# Editing a minibinder against a chorismate mutase domain-containing protein

The target is a chorismate mutase domain-containing protein from unclassified bacteria.

Target sequence: MSKKELSNLRNQINKLDEKLFSMIFKRMNIAKKIGEIKVQHNMEITNSDRENELIKHILGLPDNNLDQGEIESIYKLFFSISKKRQDYNK

Starting binder sequence: MSKEEKASSELFKALLAFLLAIDAAFDKAKEEGLSEEELMRAYREAYRDYKREKDRILDKYFS

In silico complex, binder last:
Amino acid sequence: MSKKELSNLRNQINKLDEKLFSMIFKRMNIAKKIGEIKVQHNMEITNSDRENELIKHILGLPDNNLDQGEIESIYKLFFSISKKRQDYNK
Amino acid sequence: MSKEEKASSELFKALLAFLLAIDAAFDKAKEEGLSEEELMRAYREAYRDYKREKDRILDKYFS
């Protein structure tokens, strides 16, 4: 692999990461708004059945090269961060 | 495992470590009463460390 090809891959990964984190921040802001609505209506903040359904859906996506443990790790962190952000804003 | 597979695995673990750092920063914020500025500083430090780790992994396998 040439130095130019490696540099291009680094740029592509960085750009993909920028998009990924932009979407994560947007999701966290939506989770903040949902937490405010749930408190207003005395709704539960956590829904583990919904979380498991989402993990199962991701496992079935085409071109998925992650195993269940890897997908669970990412989404459990997502859900944990989202819940803590909801709690932090109370 | 090929170089590409090893690099992909390490890049995934680096992403997990970054998310764990964000998760821990919220725990610390609750326990110690961190301001939003202090929480944002912790986030920026974790992001900087993650970017360094990505560069290190790519250098390890592809330079």

All structures and binding outcomes here are computed predictions, not measurements.

## Trial 1

What does K54R do in the binder's second helix?

Prediction: Predicted affinity increases greatly, and the edit is carried forward in the current lead. Both lysine and arginine hydrogen-bond to target N14 and form a salt bridge with target D17, but arginine's broad guanidinium group may span the pair better. Elsewhere, binder E36 gains a salt bridge to target R85, and binder M40 reaches target F25.

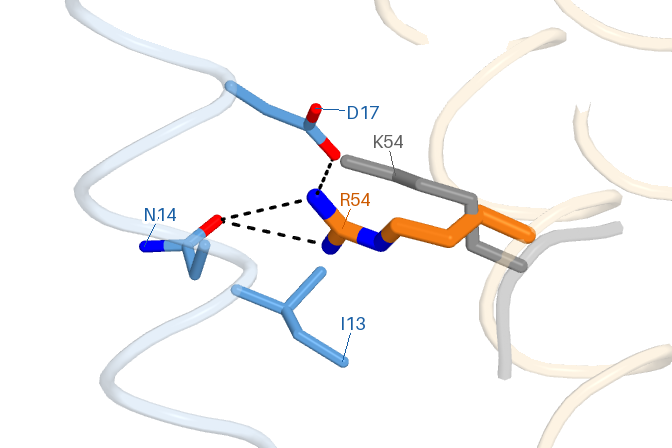
K54R beside target I13, N14 and D17, with the old side chain gray, the new one orange and target residues blue. Dashes in these pictures mark polar contacts in a single prediction; the description keeps to bonds found in a majority of the models.

## Trial 2

How does F62L/S63L fare at the binder's C-terminus?

Prediction: It ranks about the same, so the current lead stays. Position 62 only grazes the target as either phenylalanine or leucine. Binder L63 adds a backbone hydrogen bond to target R10, but this end of the chain may be too peripheral for that to matter.

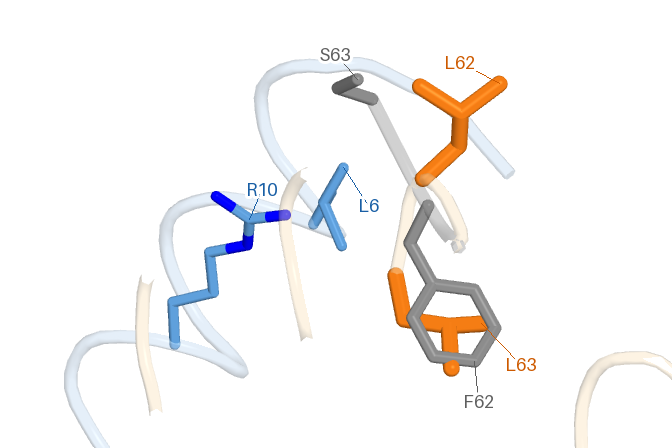
F62L/S63L near target L6 and R10, with the old binder laid onto the new pose.

## Trial 3

What follows from E36W/Y47F in the second helix?

Prediction: The modelled interface improves, and both edits join the current lead. Binder W36 rests against target R85 where glutamate made a salt bridge; an indole ring can suit arginine's flat, charged end. Binder F47 keeps tyrosine's contact with target F21 and also lies against D17 and E18. Either edit, or both, could be responsible.

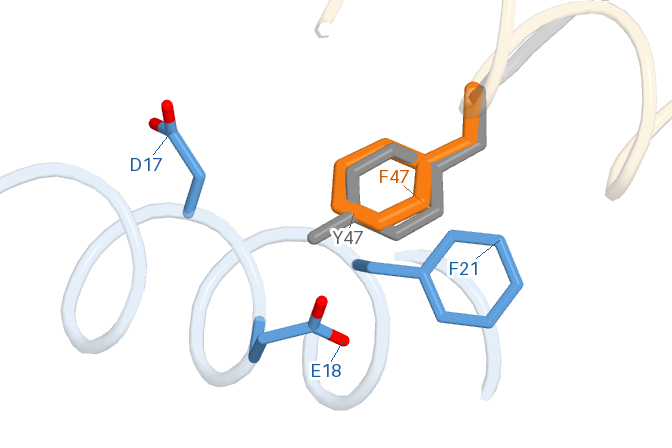
Y47F with target D17, E18 and F21.

## Trial 4

What happens when F12Y/F62Y adds a hydroxyl to a ring on each helix?

Prediction: Predicted affinity is essentially unchanged, and neither edit is kept. Binder Y12 meets target E70 and I74 as phenylalanine did, while binder Y62 loosens the contact with target L6. Neither hydroxyl appears to find a partner on the target.

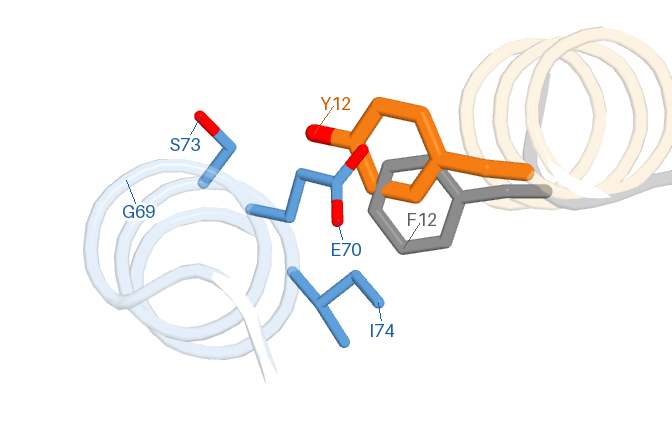
F12Y among target G69, E70, S73 and I74.

## Trial 5

What does a negative side chain at the binder's tip, S63E, do?

Prediction: The variant is level with the current lead by the score and is set aside. Serine only brushes target L6. Glutamate also comes near target R10 but forms no salt bridge, so its charge seems to go unused.

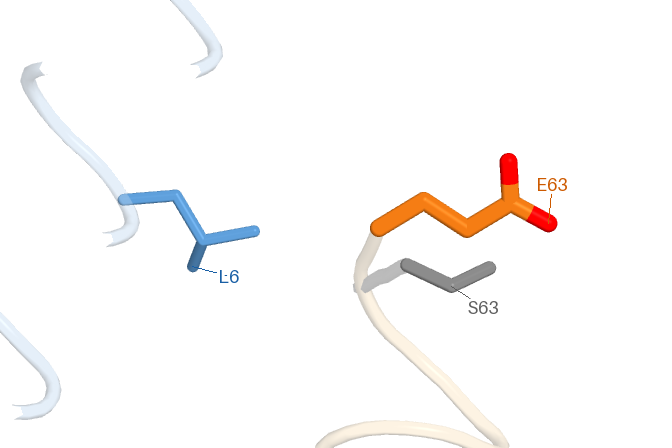
S63E near target L6.

## Trial 6

How does the design respond to D23Y/R54E, one edit in each helix?

Prediction: It ranks far worse and is dropped. In the current lead, binder D23 hydrogen-bonds to target S80 and pairs with target K84, while binder R54 pairs with target D17. The variant cannot be placed reliably, so its contacts are unknown. Tyrosine removes one complementary charge and glutamate reverses the other, and either could plausibly unseat the binder.

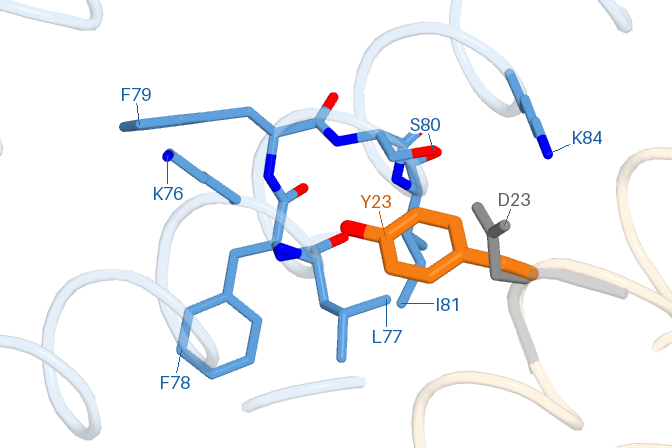
D23Y, with the variant laid onto the earlier design's pose, near target L77, S80, I81 and K84.

## Trial 7

What is the effect of A29W, late in the first helix?

Prediction: The edit is predicted to impair binding severely, so alanine stays. Both residues touch target Y88, but with tryptophan present, Y88 loses its backbone hydrogen bond with binder L34 and its packing with binder L39. The large ring probably crowds a site where alanine leaves room for the tyrosine.

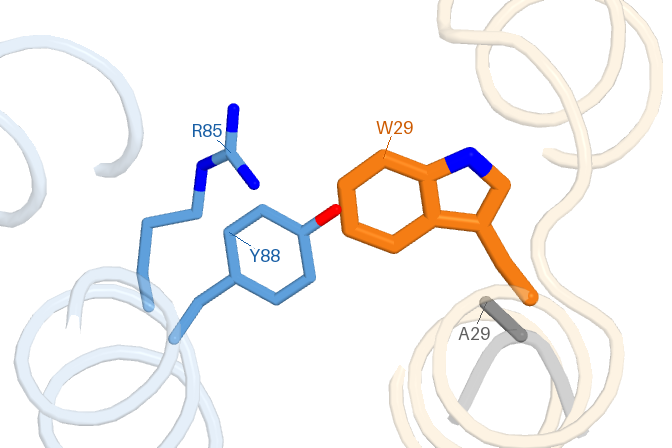
A29W beside target R85 and Y88.

## Trial 8

Where does F26E/K30Y, in the same stretch of helix, rank?

Prediction: It is far inferior by the score and is not kept. Binder F26 lies against target M28, K84, R85 and Y88. Glutamate gains a salt bridge with R85 but gives up M28 and Y88. Binder Y30 trades lysine's salt bridge with target D87 for glancing contact. The new ion pair apparently cannot repay these combined losses.

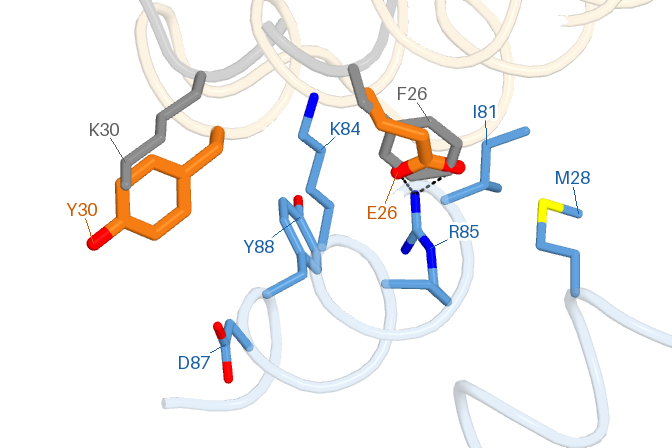
F26E/K30Y with target M28, K84, R85, D87 and Y88.

## Trial 9

What comes of F18N, midway along the first helix?

Prediction: Predicted affinity decreases sharply, and the current lead stands. Binder F18 only skims target F21 and I24, and asparagine makes no lasting contact. Binder K51 also loses its salt bridge to target E18, but the contacts hardly explain so large a drop. The ring may support the binder's own core or shield the hydrophobic interface.

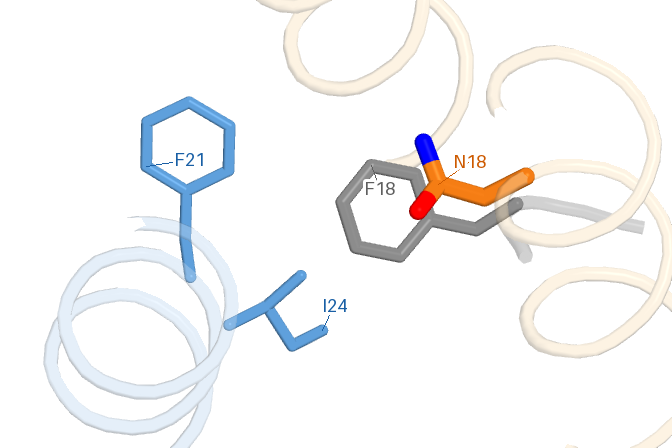
F18N near target F21 and I24.

## Trial 10

What happens when F12L/L15F exchanges two side chains on the first helix?

Prediction: The variant ranks better and becomes the current lead. Binder L12 preserves the contacts with target E70 and I74. Binder F15 settles against target L20 and I24, where leucine scarcely reached the surface, and binder L16 and L19 gain packing too. Fuller coverage of this nonpolar patch is a plausible reason, though neither edit is tested alone.

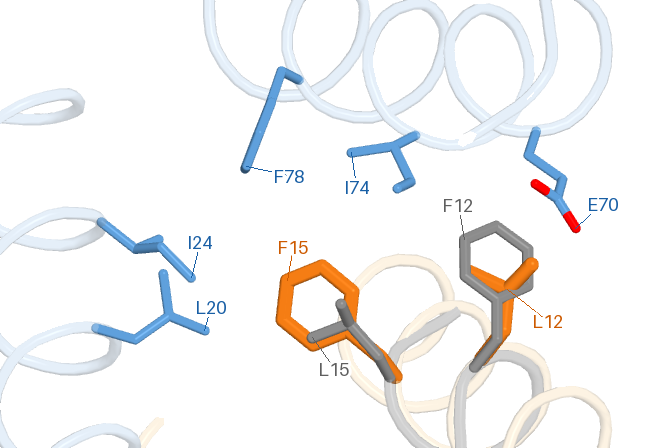
F12L/L15F with target L20, I24, E70, I74 and F78.

## Trial 11

How does Y43V in the second helix compare?

Prediction: Predicted affinity holds about steady, and the current lead keeps tyrosine. Binder Y43 covers target F21, I24, F25 and M28 and hydrogen-bonds to the target backbone, whereas valine reaches only F21. Binder F18 gains contact with target F21, perhaps compensating, but the contacts do not fully explain the tolerance.

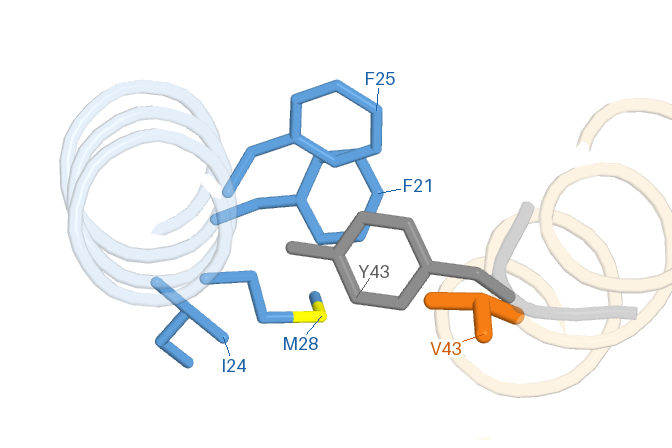
Y43V opposite target F21, I24, F25 and M28.

## Trial 12

What results when L19E/I22R puts opposite charges on the first helix?

Prediction: The modelled interface deteriorates greatly, and the edits are discarded. Binder L19 sits among target I74, L77, F78 and I81, with binder I22 also touching I81. No dependable binding arrangement emerges for the variant. Burying charges against this nonpolar surface would probably cost them their surrounding water with little in return.

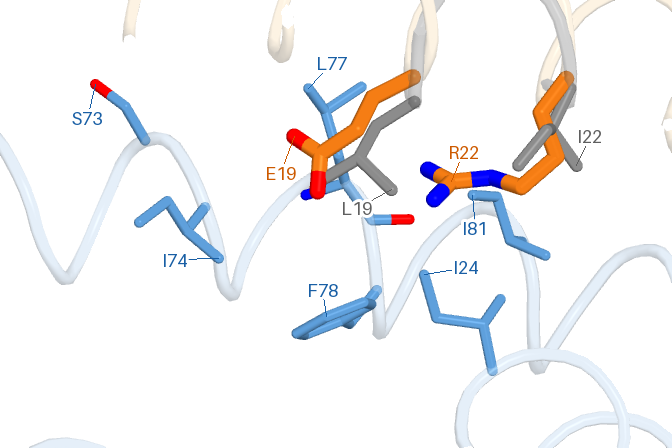
L19E/I22R, with the variant laid onto the earlier design's pose, near target I74, L77, F78 and I81.

## Trial 13

How do the aromatic rings of L16F/I22F fare on that helix?

Prediction: The pair is predicted to impair binding and is left out. Binder F16 keeps target S73 but shifts from I74 to L77, while binder F22 adds target M28 to its I81 contact. Meanwhile, binder L19 loses target I81, and the binder's loop loses its backbone hydrogen bonds to target K90. The extra bulk may shift how the helix sits.

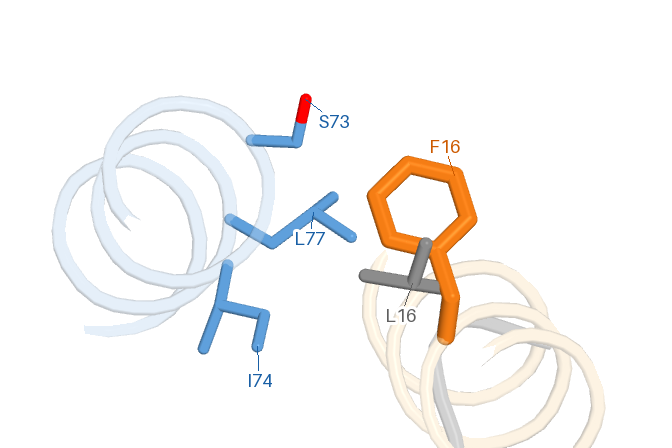
L16F beside target S73, I74 and L77.

## Trial 14

What does D27S/R54G, spanning both helices, do?

Prediction: A large decrease in predicted affinity follows, and the current lead is retained. Binder S27 hydrogen-bonds to target K84 where aspartate made a salt bridge. Binder G54 loses arginine's links to target N14 and D17, and glycine may also weaken the helix. Lost charge pairing is a likely cause, but each edit's share is unknown.

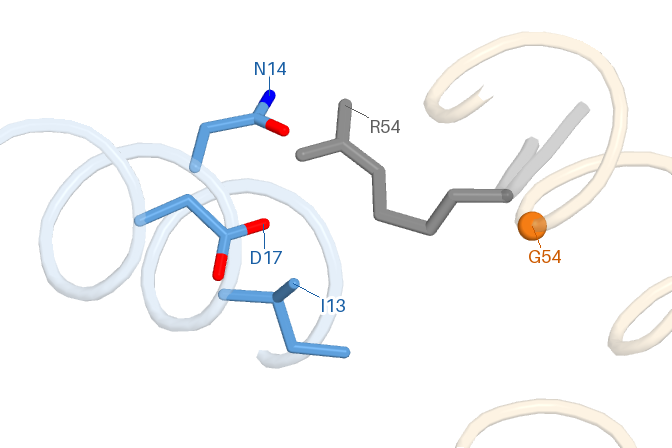
R54G opposite target I13, N14 and D17.

## Trial 15

What is the outcome of D23A on its own?

Prediction: By the score it is far inferior, so aspartate stays. Alanine can supply neither the hydrogen bond to target S80 nor the salt bridge to target K84, and the variant's placement becomes uncertain. This single edit isolates binder position 23, suggesting that its carboxylate anchors the first helix.

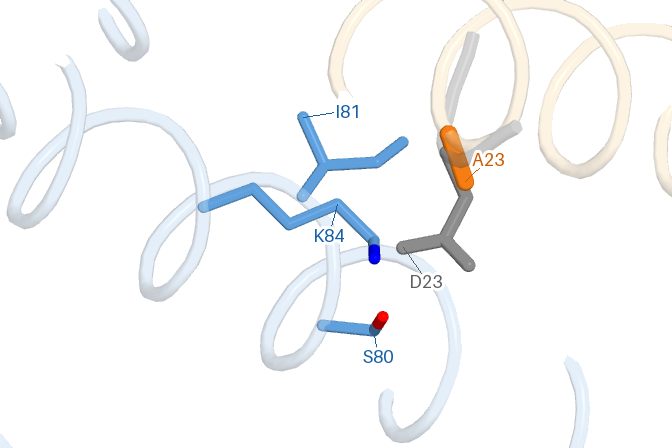
D23A with target S80, I81 and K84.

## Trial 16

How does L12Y/L39A, with an edit in each helix, perform?

Prediction: It ranks worse and is not carried forward. Binder Y12 still touches target E70 and I74 and adds a hydrogen bond to the E70 backbone. Binder A39 no longer reaches target Y88, and binder F26 loses target R85 and Y88. Since Y12 was tolerated in trial 4, loosening around Y88 is the likelier cause, although L39A is not isolated.

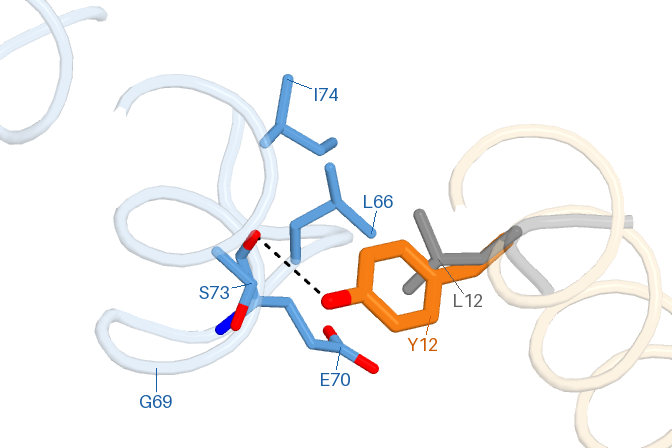
L12Y among target L66, G69, E70, S73 and I74.

## Trial 17

What changes with K30Y/Y43F, on either side of the binder's loop?

Prediction: The modelled interface is about as good as before, and the current lead stays. Binder K30 has no stable target contact in this lead, and tyrosine merely brushes target Y88. Binder F43 keeps target F25 and M28 but loses tyrosine's hydrogen bonds to the backbone. As in trial 11, those bonds appear dispensable.

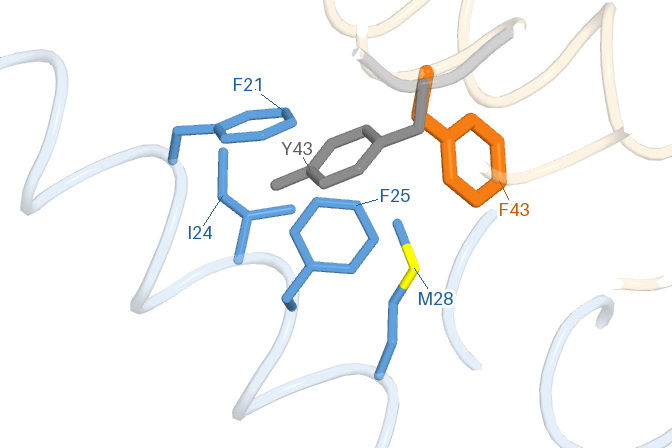
Y43F with target F21, I24, F25 and M28.

## Trial 18

What does L58F do near the end of the second helix?

Prediction: The ranking hardly moves, and leucine is retained. Both residues make a backbone hydrogen bond to target R10, while side-chain packing moves from target R10 to I13. One contact seems to substitute for the other.

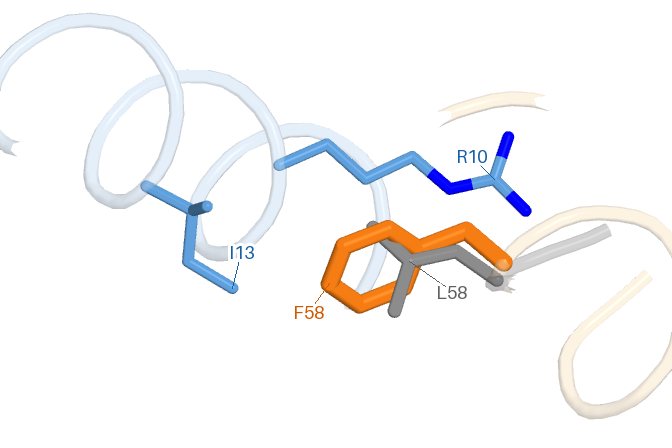
L58F beside target R10 and I13.

## The overall best design

The best design comes from trial 10 and carries F12L/L15F/E36W/Y47F/K54R. It ranks far better than the start, and its interface is predicted with confidence.

Final binder sequence: MSKEEKASSELLKAFLAFLLAIDAAFDKAKEEGLSWEELMRAYREAFRDYKRERDRILDKYFS

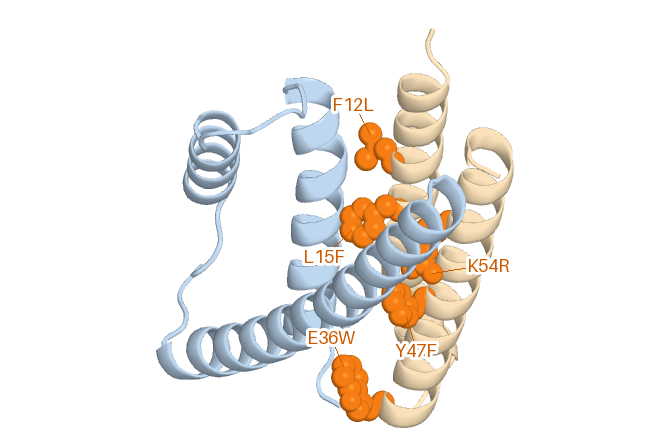
The whole final complex, with the target pale blue, the binder pale orange and side chains that differ from the start as orange spheres.

## What the predictions favor for this target

The predictions favor a nonpolar first-helix face, with binder L12, F15, L16, L19 and I22 covering target L20, I24, I74, L77, F78 and I81. Binder F18 is worth keeping despite its modest contact. On the second helix, the favored pair W36 and F47 meets the target around R85 and F21, respectively.

Complementary charges flank this face. The clearest evidence supports aspartate at binder 23, facing target S80 and K84, and arginine at binder 54, facing target N14 and D17. Around target Y88, the models prefer a small residue at binder 29 and, judging from paired edits, hydrophobic F26 and L39. Binder positions 43, 58, 62 and 63 tolerate the replacements tried.

The predictions argue against removing either charged anchor, making binder position 18 polar or putting a large ring at 29. Paired edits also caution against charges at binder 19 and 22, and against aromatic rings at both 16 and 22.